User: How does a binder grip a surface where greasy side chains lie among lysines, burying the former without stranding the charges of the latter? That is the problem posed by this ubiquitin-like domain-containing protein from a sea star (Asteroidea). The binder is a nanobody, numbered sequentially along its chain rather than by an antibody scheme.

Target: MSEQVPKQSTDVKDKSNDQILVKVRGQDNSIIQFKIKKGTPFRKLMCAYCEKQGVQLDIMRFRFDGVAIGHNDTPRSIDIEDDDTIEAYMPQTGGQWSRH

Starting nanobody: EVQLVESGGGVVQPGGSLRLSCAASGSNFALSNLAWYRQAPGKQRELVALIDIYGRTKSADSVKGRFTISRVNAKDTVYLQMNSLRPEDTALYYCYMEPLFPGFSILYWGQGTLVTVSS

A model of the two together, with the target as the first chain:
Amino acid sequence: MSEQVPKQSTDVKDKSNDQILVKVRGQDNSIIQFKIKKGTPFRKLMCAYCEKQGVQLDIMRFRFDGVAIGHNDTPRSIDIEDDDTIEAYMPQTGGQWSRH
Amino acid sequence: EVQLVESGGGVVQPGGSLRLSCAASGSNFALSNLAWYRQAPGKQRELVALIDIYGRTKSADSVKGRFTISRVNAKDTVYLQMNSLRPEDTALYYCYMEPLFPGFSILYWGQGTLVTVSS
Repeated sequence: MSEQVPKQSTDVKDKSNDQILVKVRGQDNSIIQFKIKKGTPFRKLMCAYCEKQGVQLDIMRFRFDGVAIGHNDTPRSIDIEDDDTIEAYMPQTGGQWSRH
Repeated sequence: EVQLVESGGGVVQPGGSLRLSCAASGSNFALSNLAWYRQAPGKQRELVALIDIYGRTKSADSVKGRFTISRVNAKDTVYLQMNSLRPEDTALYYCYMEPLFPGFSILYWGQGTLVTVSS
């Protein structure tokens, strides 16, 4: 567990331009902001979000623009842009509309 | 559980000075980029000054030469020394912390401390 050593400390344009700001909105309309590289899988972001919310990752769902996001998707693979919002929610049992 | 608590805001005359402080708790402060942002009524929040983990700083052109950001890692505290204050510096000043992890970061904001520059 060695995530204490940062790799990003400069404003060099030709390397640092691949980071974007992503907001995650919960069902209570709370927002947590992240910076993420366009090539970084969402798994770590999703894990961090769930840890902060006190919930297990396997029960939480994430959507961008109505489309479900998998743990291995990246900002580049789903074409998410700077300052875009991902929605996080827990599907309800027995009455949920996620059956669409 | 990261908390950022700003202090040091207040009312000051033009030409005066203030020093803002932001104390962080529950964080890896030494491995975080830190900044001060401000938001005046009716305007967008803007970067005022940034200090990285190596102590390198960057300031908005509008405050260059007047404001100095600094950090004391032993106290988990970042400061903004504001000199030669002008009425256009009136704003709510926010502390910002970006802990640096490989590939992503959670961003933290304080609640803000109000600075009013008026005669």

Advisor: Every structure here, and every gain, loss or lack of change, is a computed estimate rather than a measurement. The starting nanobody uses CDR3, whose Gly103, Ser105 and Leu107 make backbone hydrogen bonds along the target strand from Gln33 to Lys37. Its Phe104 packs between that strand and a helix. Each variant is compared with the reference, the best design so far.

User: The binder's Tyr54, in CDR2, has no steady target contact. Does p.Tyr54His loosen the hold?

Advisor: No, the predicted hold is about the same. Histidine finds no steady partner either, so the reference stays.

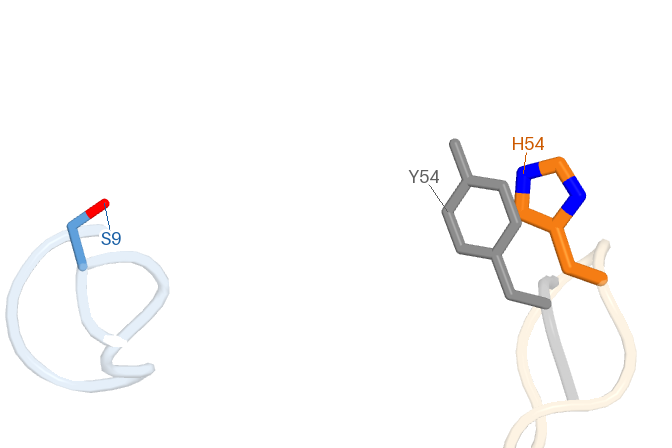
p.Tyr54His near target Ser9, with the old side chain gray, the new one orange and target residues blue. Dashes in these pictures mark polar contacts in a single prediction; only those that persist from model to model count as bonds in the text.

User: The backbone of the binder's Gly103 hydrogen-bonds to target Lys37 and Thr40. Tell me plainly whether p.Gly103Gln helps or harms.

Advisor: Neither, by prediction. The pose shifts, but glutamine still bonds to both residues, suggesting there is room for a side chain. Glycine stays.

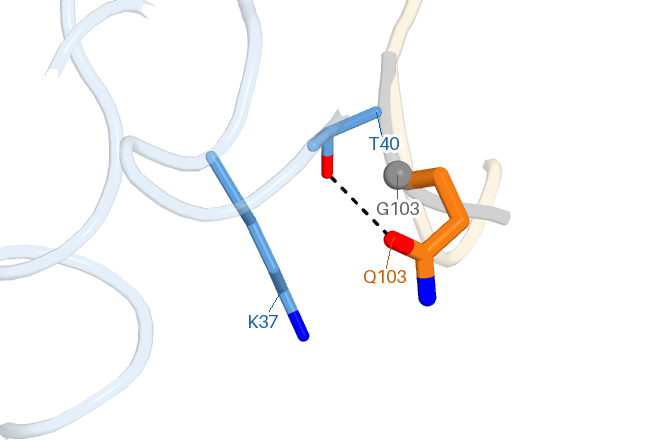
p.Gly103Gln with target Lys37 and Thr40.

User: Ile53, in the binder's CDR2, lacks a steady contact. Is p.Ile53Met an upgrade?

Advisor: No, it is a predicted sideways move and is not kept. The pose shifts, but the more flexible methionine settles against nothing on the target.

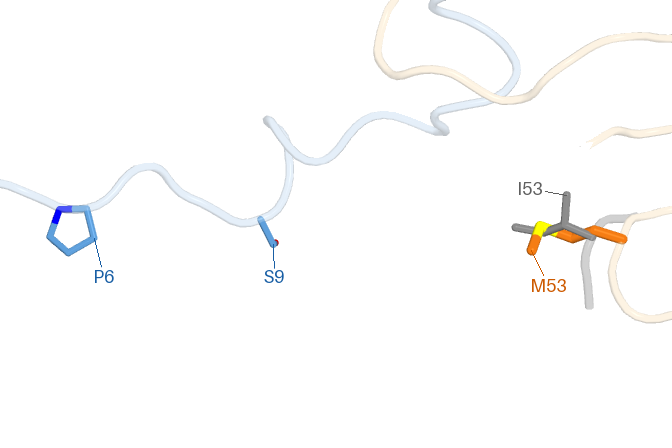
p.Ile53Met near target Pro6 and Ser9.

User: The binder's Leu100 is in CDR3 but has no steady contact. True or false: p.Leu100Gly weakens binding.

Advisor: False; computed binding barely moves, though the pose shifts. Glycine makes no steady contact either, so this side chain seems dispensable. The reference is unchanged.

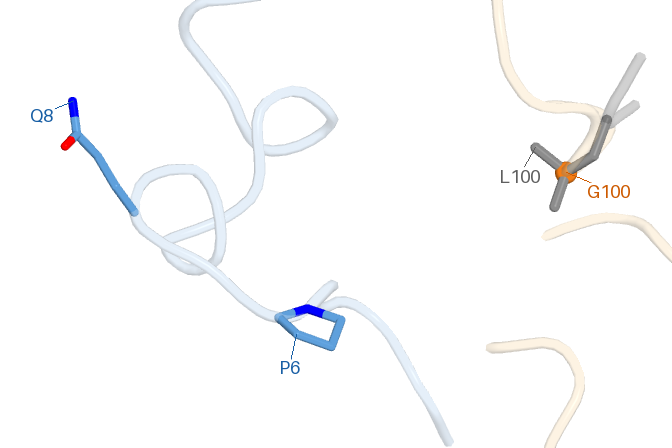
p.Leu100Gly near target Pro6 and Gln8.

User: The binder's Ala30, in CDR1, has no steady contact, and its Lys58, in CDR2, grazes target Asp11. Are p.Ala30Arg and p.Lys58Glu together neutral?

Advisor: Yes, they are predicted to be neutral, and are set aside. In the shifted pose neither new residue has a steady partner, so the brush with Asp11 probably contributes little.

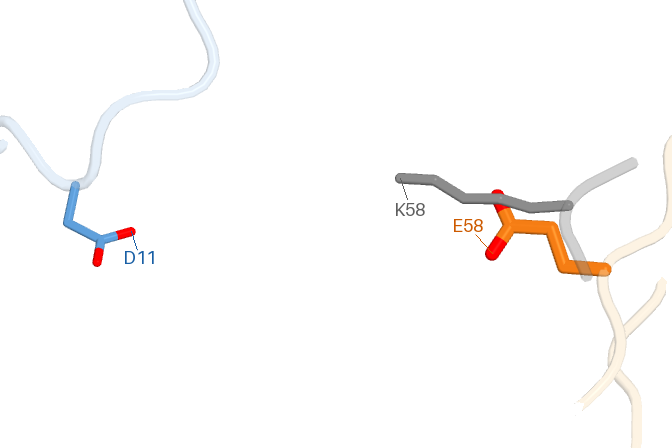
p.Lys58Glu with target Asp11.

User: Pro99, in the binder's CDR3, has no steady contact. Would dropping p.Pro99Leu mean missing a better binder?

Advisor: Yes, keep it; predicted binding is far better, and this becomes the reference. Leu99 has no steady contact itself, but the pose shifts: the binder's Tyr108 gains a hydrogen bond to target Lys52, while its Glu98 loses a salt bridge to target Lys35. Proline restricts the backbone, so removing it may let the loop sit more comfortably. The contacts alone do not explain so large a gain.

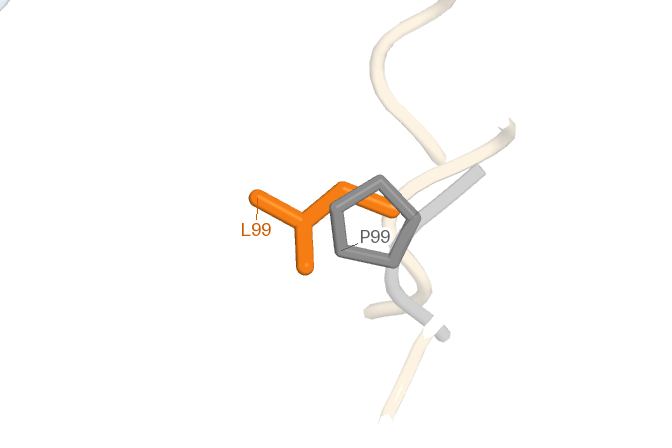
p.Pro99Leu, with no target residue close enough to draw.

User: The binder's Tyr108 now has that bond to Lys52, while Leu31, in CDR1, has no steady contact. Do p.Leu31Glu and p.Tyr108Phe reduce the hold?

Advisor: No, the modelled hold is about the same, and neither is kept. The pose shifts, Glu31 finds no partner, and Phe108, lacking the hydroxyl, only brushes target Lys52. That hydrogen bond therefore seems unlikely to be the main source of the previous gain.

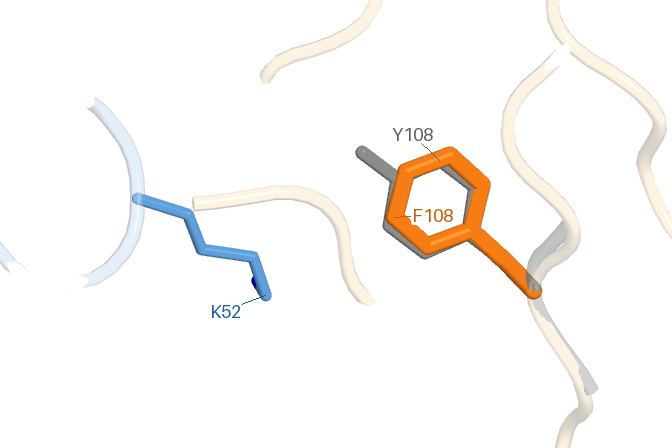
p.Tyr108Phe with target Lys52.

User: Phe101, in the binder's CDR3, has no steady contact. Does p.Phe101Ile help or harm?

Advisor: It harms predicted binding, so phenylalanine stays. Ile101 has no steady contact either, but the pose shifts and the binder's Gly103 loses its bonds to target Lys37 and Thr40. The aromatic ring may support the loop's shape in a way that the branched isoleucine cannot.

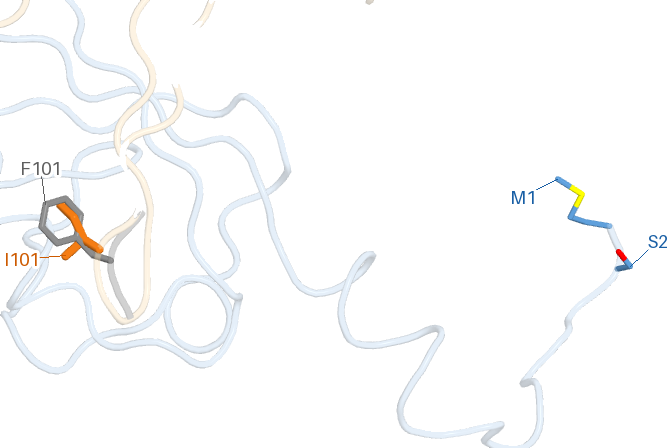
p.Phe101Ile near target Met1 and Ser2.

User: The binder's Leu107 packs against target Gln33, Phe34 and Lys35 and shares a backbone bond with Gln33; Leu31 has no steady partner. Is p.Leu31Phe with p.Leu107Ala an upgrade?

Advisor: No, it is a large predicted downgrade, and is discarded. Phe31 makes no steady contact, and Ala107 keeps the backbone bond but none of the packing. As the pose shifts, the binder's Gly103 and Tyr108 lose their hydrogen bonds too. Stripping hydrophobic cover from the strand is a plausible cause, but this pair does not separate the two replacements.

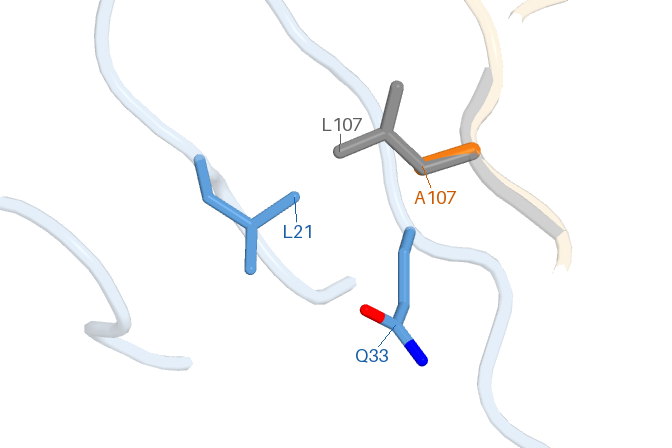
p.Leu107Ala with target Leu21 and Gln33, the old binder laid onto the new pose.

User: The binder's Lys58 now has no steady contact, and its Tyr96, in CDR3, hydrogen-bonds to target Lys35. True or false: p.Lys58Glu with p.Tyr96Arg weakens binding.

Advisor: False; binding is predicted to strengthen, and both enter the reference. Arg96 forms a salt bridge with target Asp14, and Glu58 packs against target Val12. The pose shifts, and in the binder's framework Tyr37 gains a hydrogen bond to Asp14 while Leu47 meets Val12. Engaging this loop near the target's N-terminus probably outweighs the like charges brought together: Arg96 near target Lys35, and the binder's Asp61 near target Asp11.

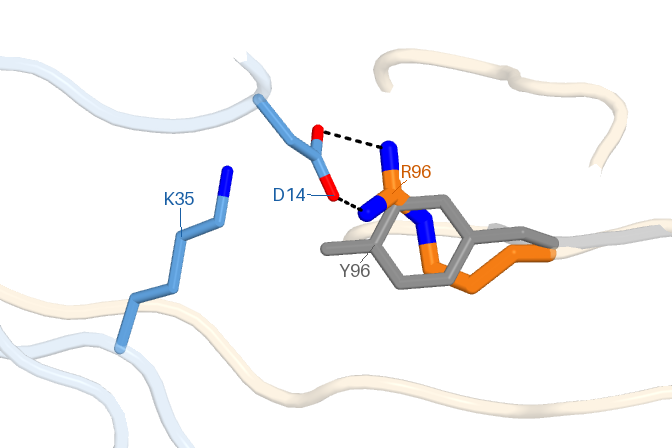
p.Tyr96Arg with target Asp14 and Lys35, the old binder laid onto the new pose.

User: Leu50, in the binder's CDR2, packs against target Val12 and Asp14. Is p.Leu50Ile neutral?

Advisor: Yes, it is computed to be neutral, so leucine stays. Isoleucine loses Asp14 but keeps Val12, which is presumably the more useful partner for a hydrophobic side chain.

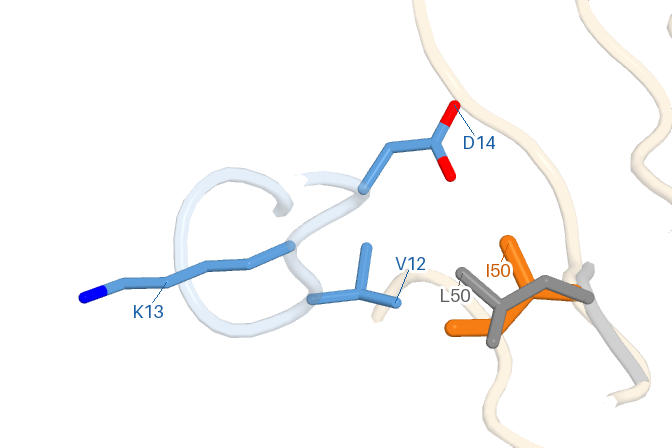
p.Leu50Ile with target Val12, Lys13 and Asp14.

User: The binder's Glu58 rests on target Val12. Would skipping the reversal, p.Glu58Lys, mean missing a better binder?

Advisor: No, predicted binding is about the same, and Glu58 remains. Lysine packs against Val12 too, probably through its hydrocarbon stem. Since charge here matters little, the earlier pair's gain appears to come mainly from Arg96.

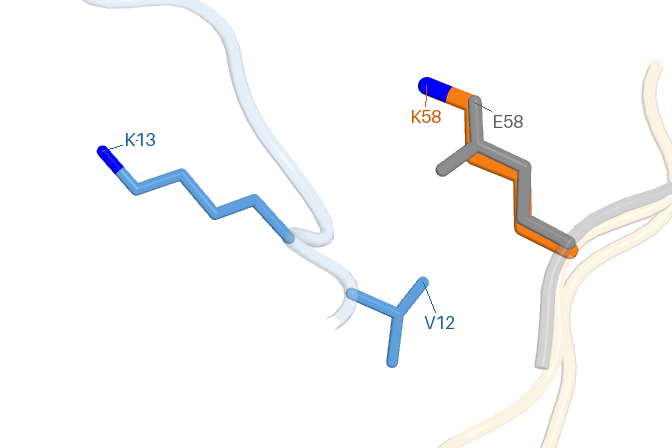
p.Glu58Lys with target Val12 and Lys13.

User: The binder's Leu107 now packs against target Gln33 and Lys35, with its backbone bond to Gln33 intact. Does p.Leu107Val reduce the hold?

Advisor: Yes, the predicted hold is reduced, so leucine stays. Valine retains both interactions with Gln33 but no longer reaches Lys35. The binder's Gly103 also loses its hydrogen bonds, and its Phe104 loses contact with target Ile36. Leucine's reach seems to help seat the whole loop, which fits the variant containing alanine here.

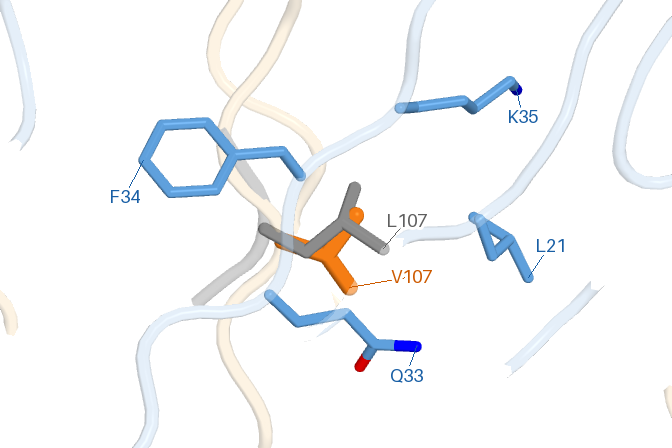
p.Leu107Val with target Leu21, Gln33, Phe34 and Lys35.

User: The binder's Glu98 again has a salt bridge to target Lys35, packs against it, and lies near the like charge of target Asp14. Leu107 still lies on Gln33 and Lys35. Does p.Glu98Ile with p.Leu107Phe help or harm?

Advisor: It harms predicted binding greatly, and is discarded. No reliable pose emerges, so new contacts cannot be described. Isoleucine cannot balance the lysine's charge, and phenylalanine may be too bulky for the strand, but either or both could be responsible.

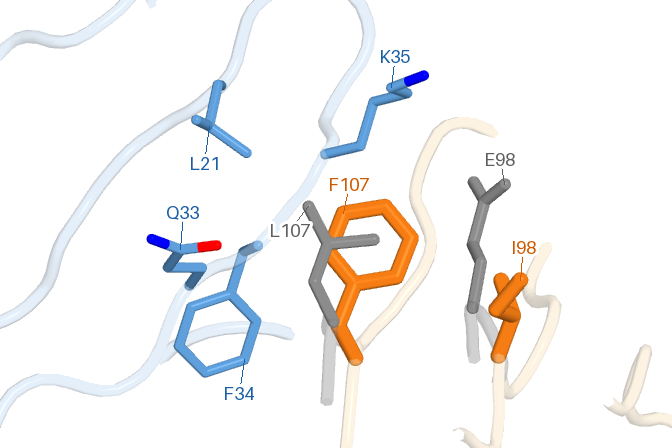
p.Glu98Ile and p.Leu107Phe with target Leu21, Gln33, Phe34 and Lys35.

User: The binder's Arg96 forms a salt bridge with target Asp14 and sits near target Lys35. Is p.Arg96Lys an upgrade?

Advisor: No, it is a predicted downgrade, and arginine stays. The pose shifts, and lysine loses the salt bridge while remaining close to the positive Lys35. Charge alone seems insufficient: arginine's longer reach and broad guanidinium group probably let it engage Asp14.

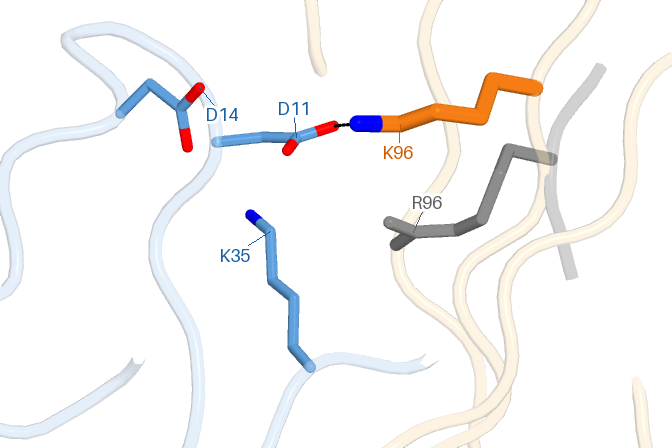
p.Arg96Lys with target Asp11, Asp14 and Lys35.

User: Ser59, in the binder's CDR2, only grazes target Val12. True or false: p.Ser59Phe weakens binding.

Advisor: False; computed binding hardly changes, and serine stays. Phenylalanine also just grazes Val12, so its extra bulk apparently buries little.

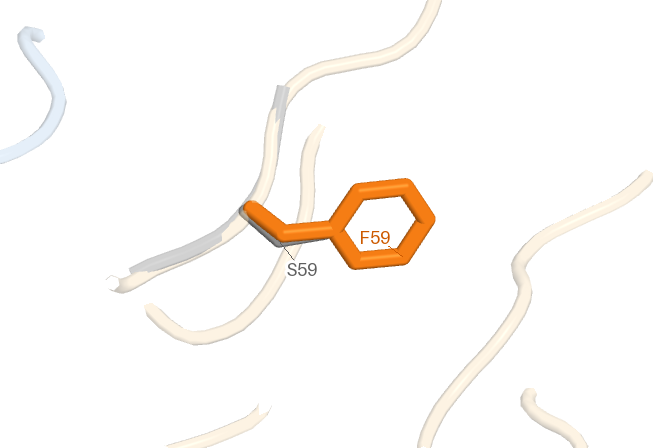
p.Ser59Phe, with no target residue close enough to draw.

User: The binder's Ser59 still grazes target Val12, and its Glu98 packs and pairs with target Lys35, near Asp14. Is p.Ser59Tyr with p.Glu98Asp neutral?

Advisor: Yes, the prediction is neutral, and neither is kept. Tyr59 brushes target Asp11 and Val12. Asp98 preserves the salt bridge, losing both the packing on Lys35 and the closeness to Asp14, while the binder's Leu107 regains target Phe34. A shorter acid seems adequate here, at least in this pairing.

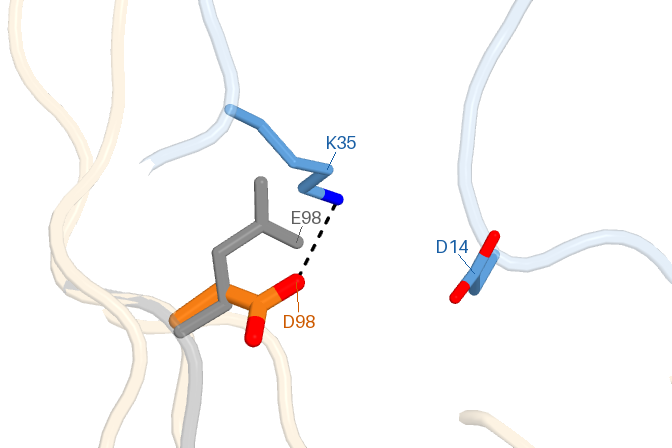
p.Glu98Asp with target Asp14 and Lys35.

User: Which design is best overall, and what does this target want?

Advisor: The best carries p.Lys58Glu, p.Tyr96Arg and p.Pro99Leu. It is predicted to bind far better than the start, with a confidently modelled interface.

Final nanobody: EVQLVESGGGVVQPGGSLRLSCAASGSNFALSNLAWYRQAPGKQRELVALIDIYGRTESADSVKGRFTISRVNAKDTVYLQMNSLRPEDTALYYCRMELLFPGFSILYWGQGTLVTVSS

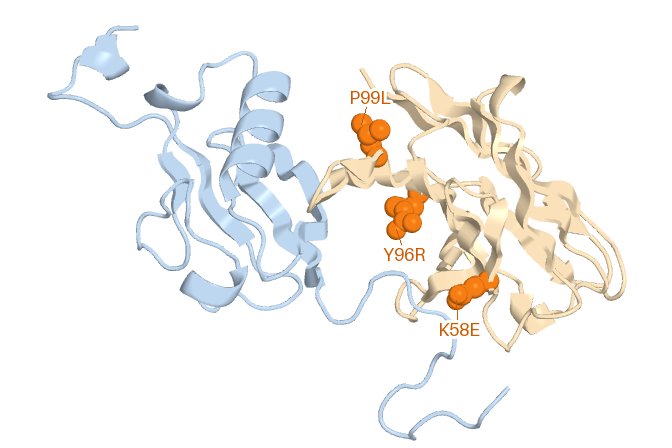
The final complex, with the target pale blue, the binder pale orange and side chains that differ from the start as orange spheres.

Advisor: The predictions favor a CDR3 laid along the target strand from Gln33 to Lys37, held by backbone bonds from binder positions 103, 105 and 107. The binder's Phe104 packs against target Phe34, Ile36, Lys44, Leu45 and Ala48, its Ile106 against Phe34, and its Trp109 bonds to Gln33, though no variant tests these side chains. Leucine suits position 107. Leucine rather than proline at 99, and phenylalanine rather than isoleucine at 101, seem to help through loop shape.

They also favor engaging target Val12 and Asp14. Arginine at binder position 96 pairs with Asp14, supported by Tyr37, while Leu47 and Leu50 cover Val12. An acid at 98 can pair with target Lys35, although its necessity is not established. Binder positions 30, 53, 54, 58, 59 and 100 tolerate the replacements tried.

The predictions argue against restoring proline at 99, shortening Leu107, exchanging Arg96 for lysine, or combining loss of the acid at 98 with a bulky ring at 107.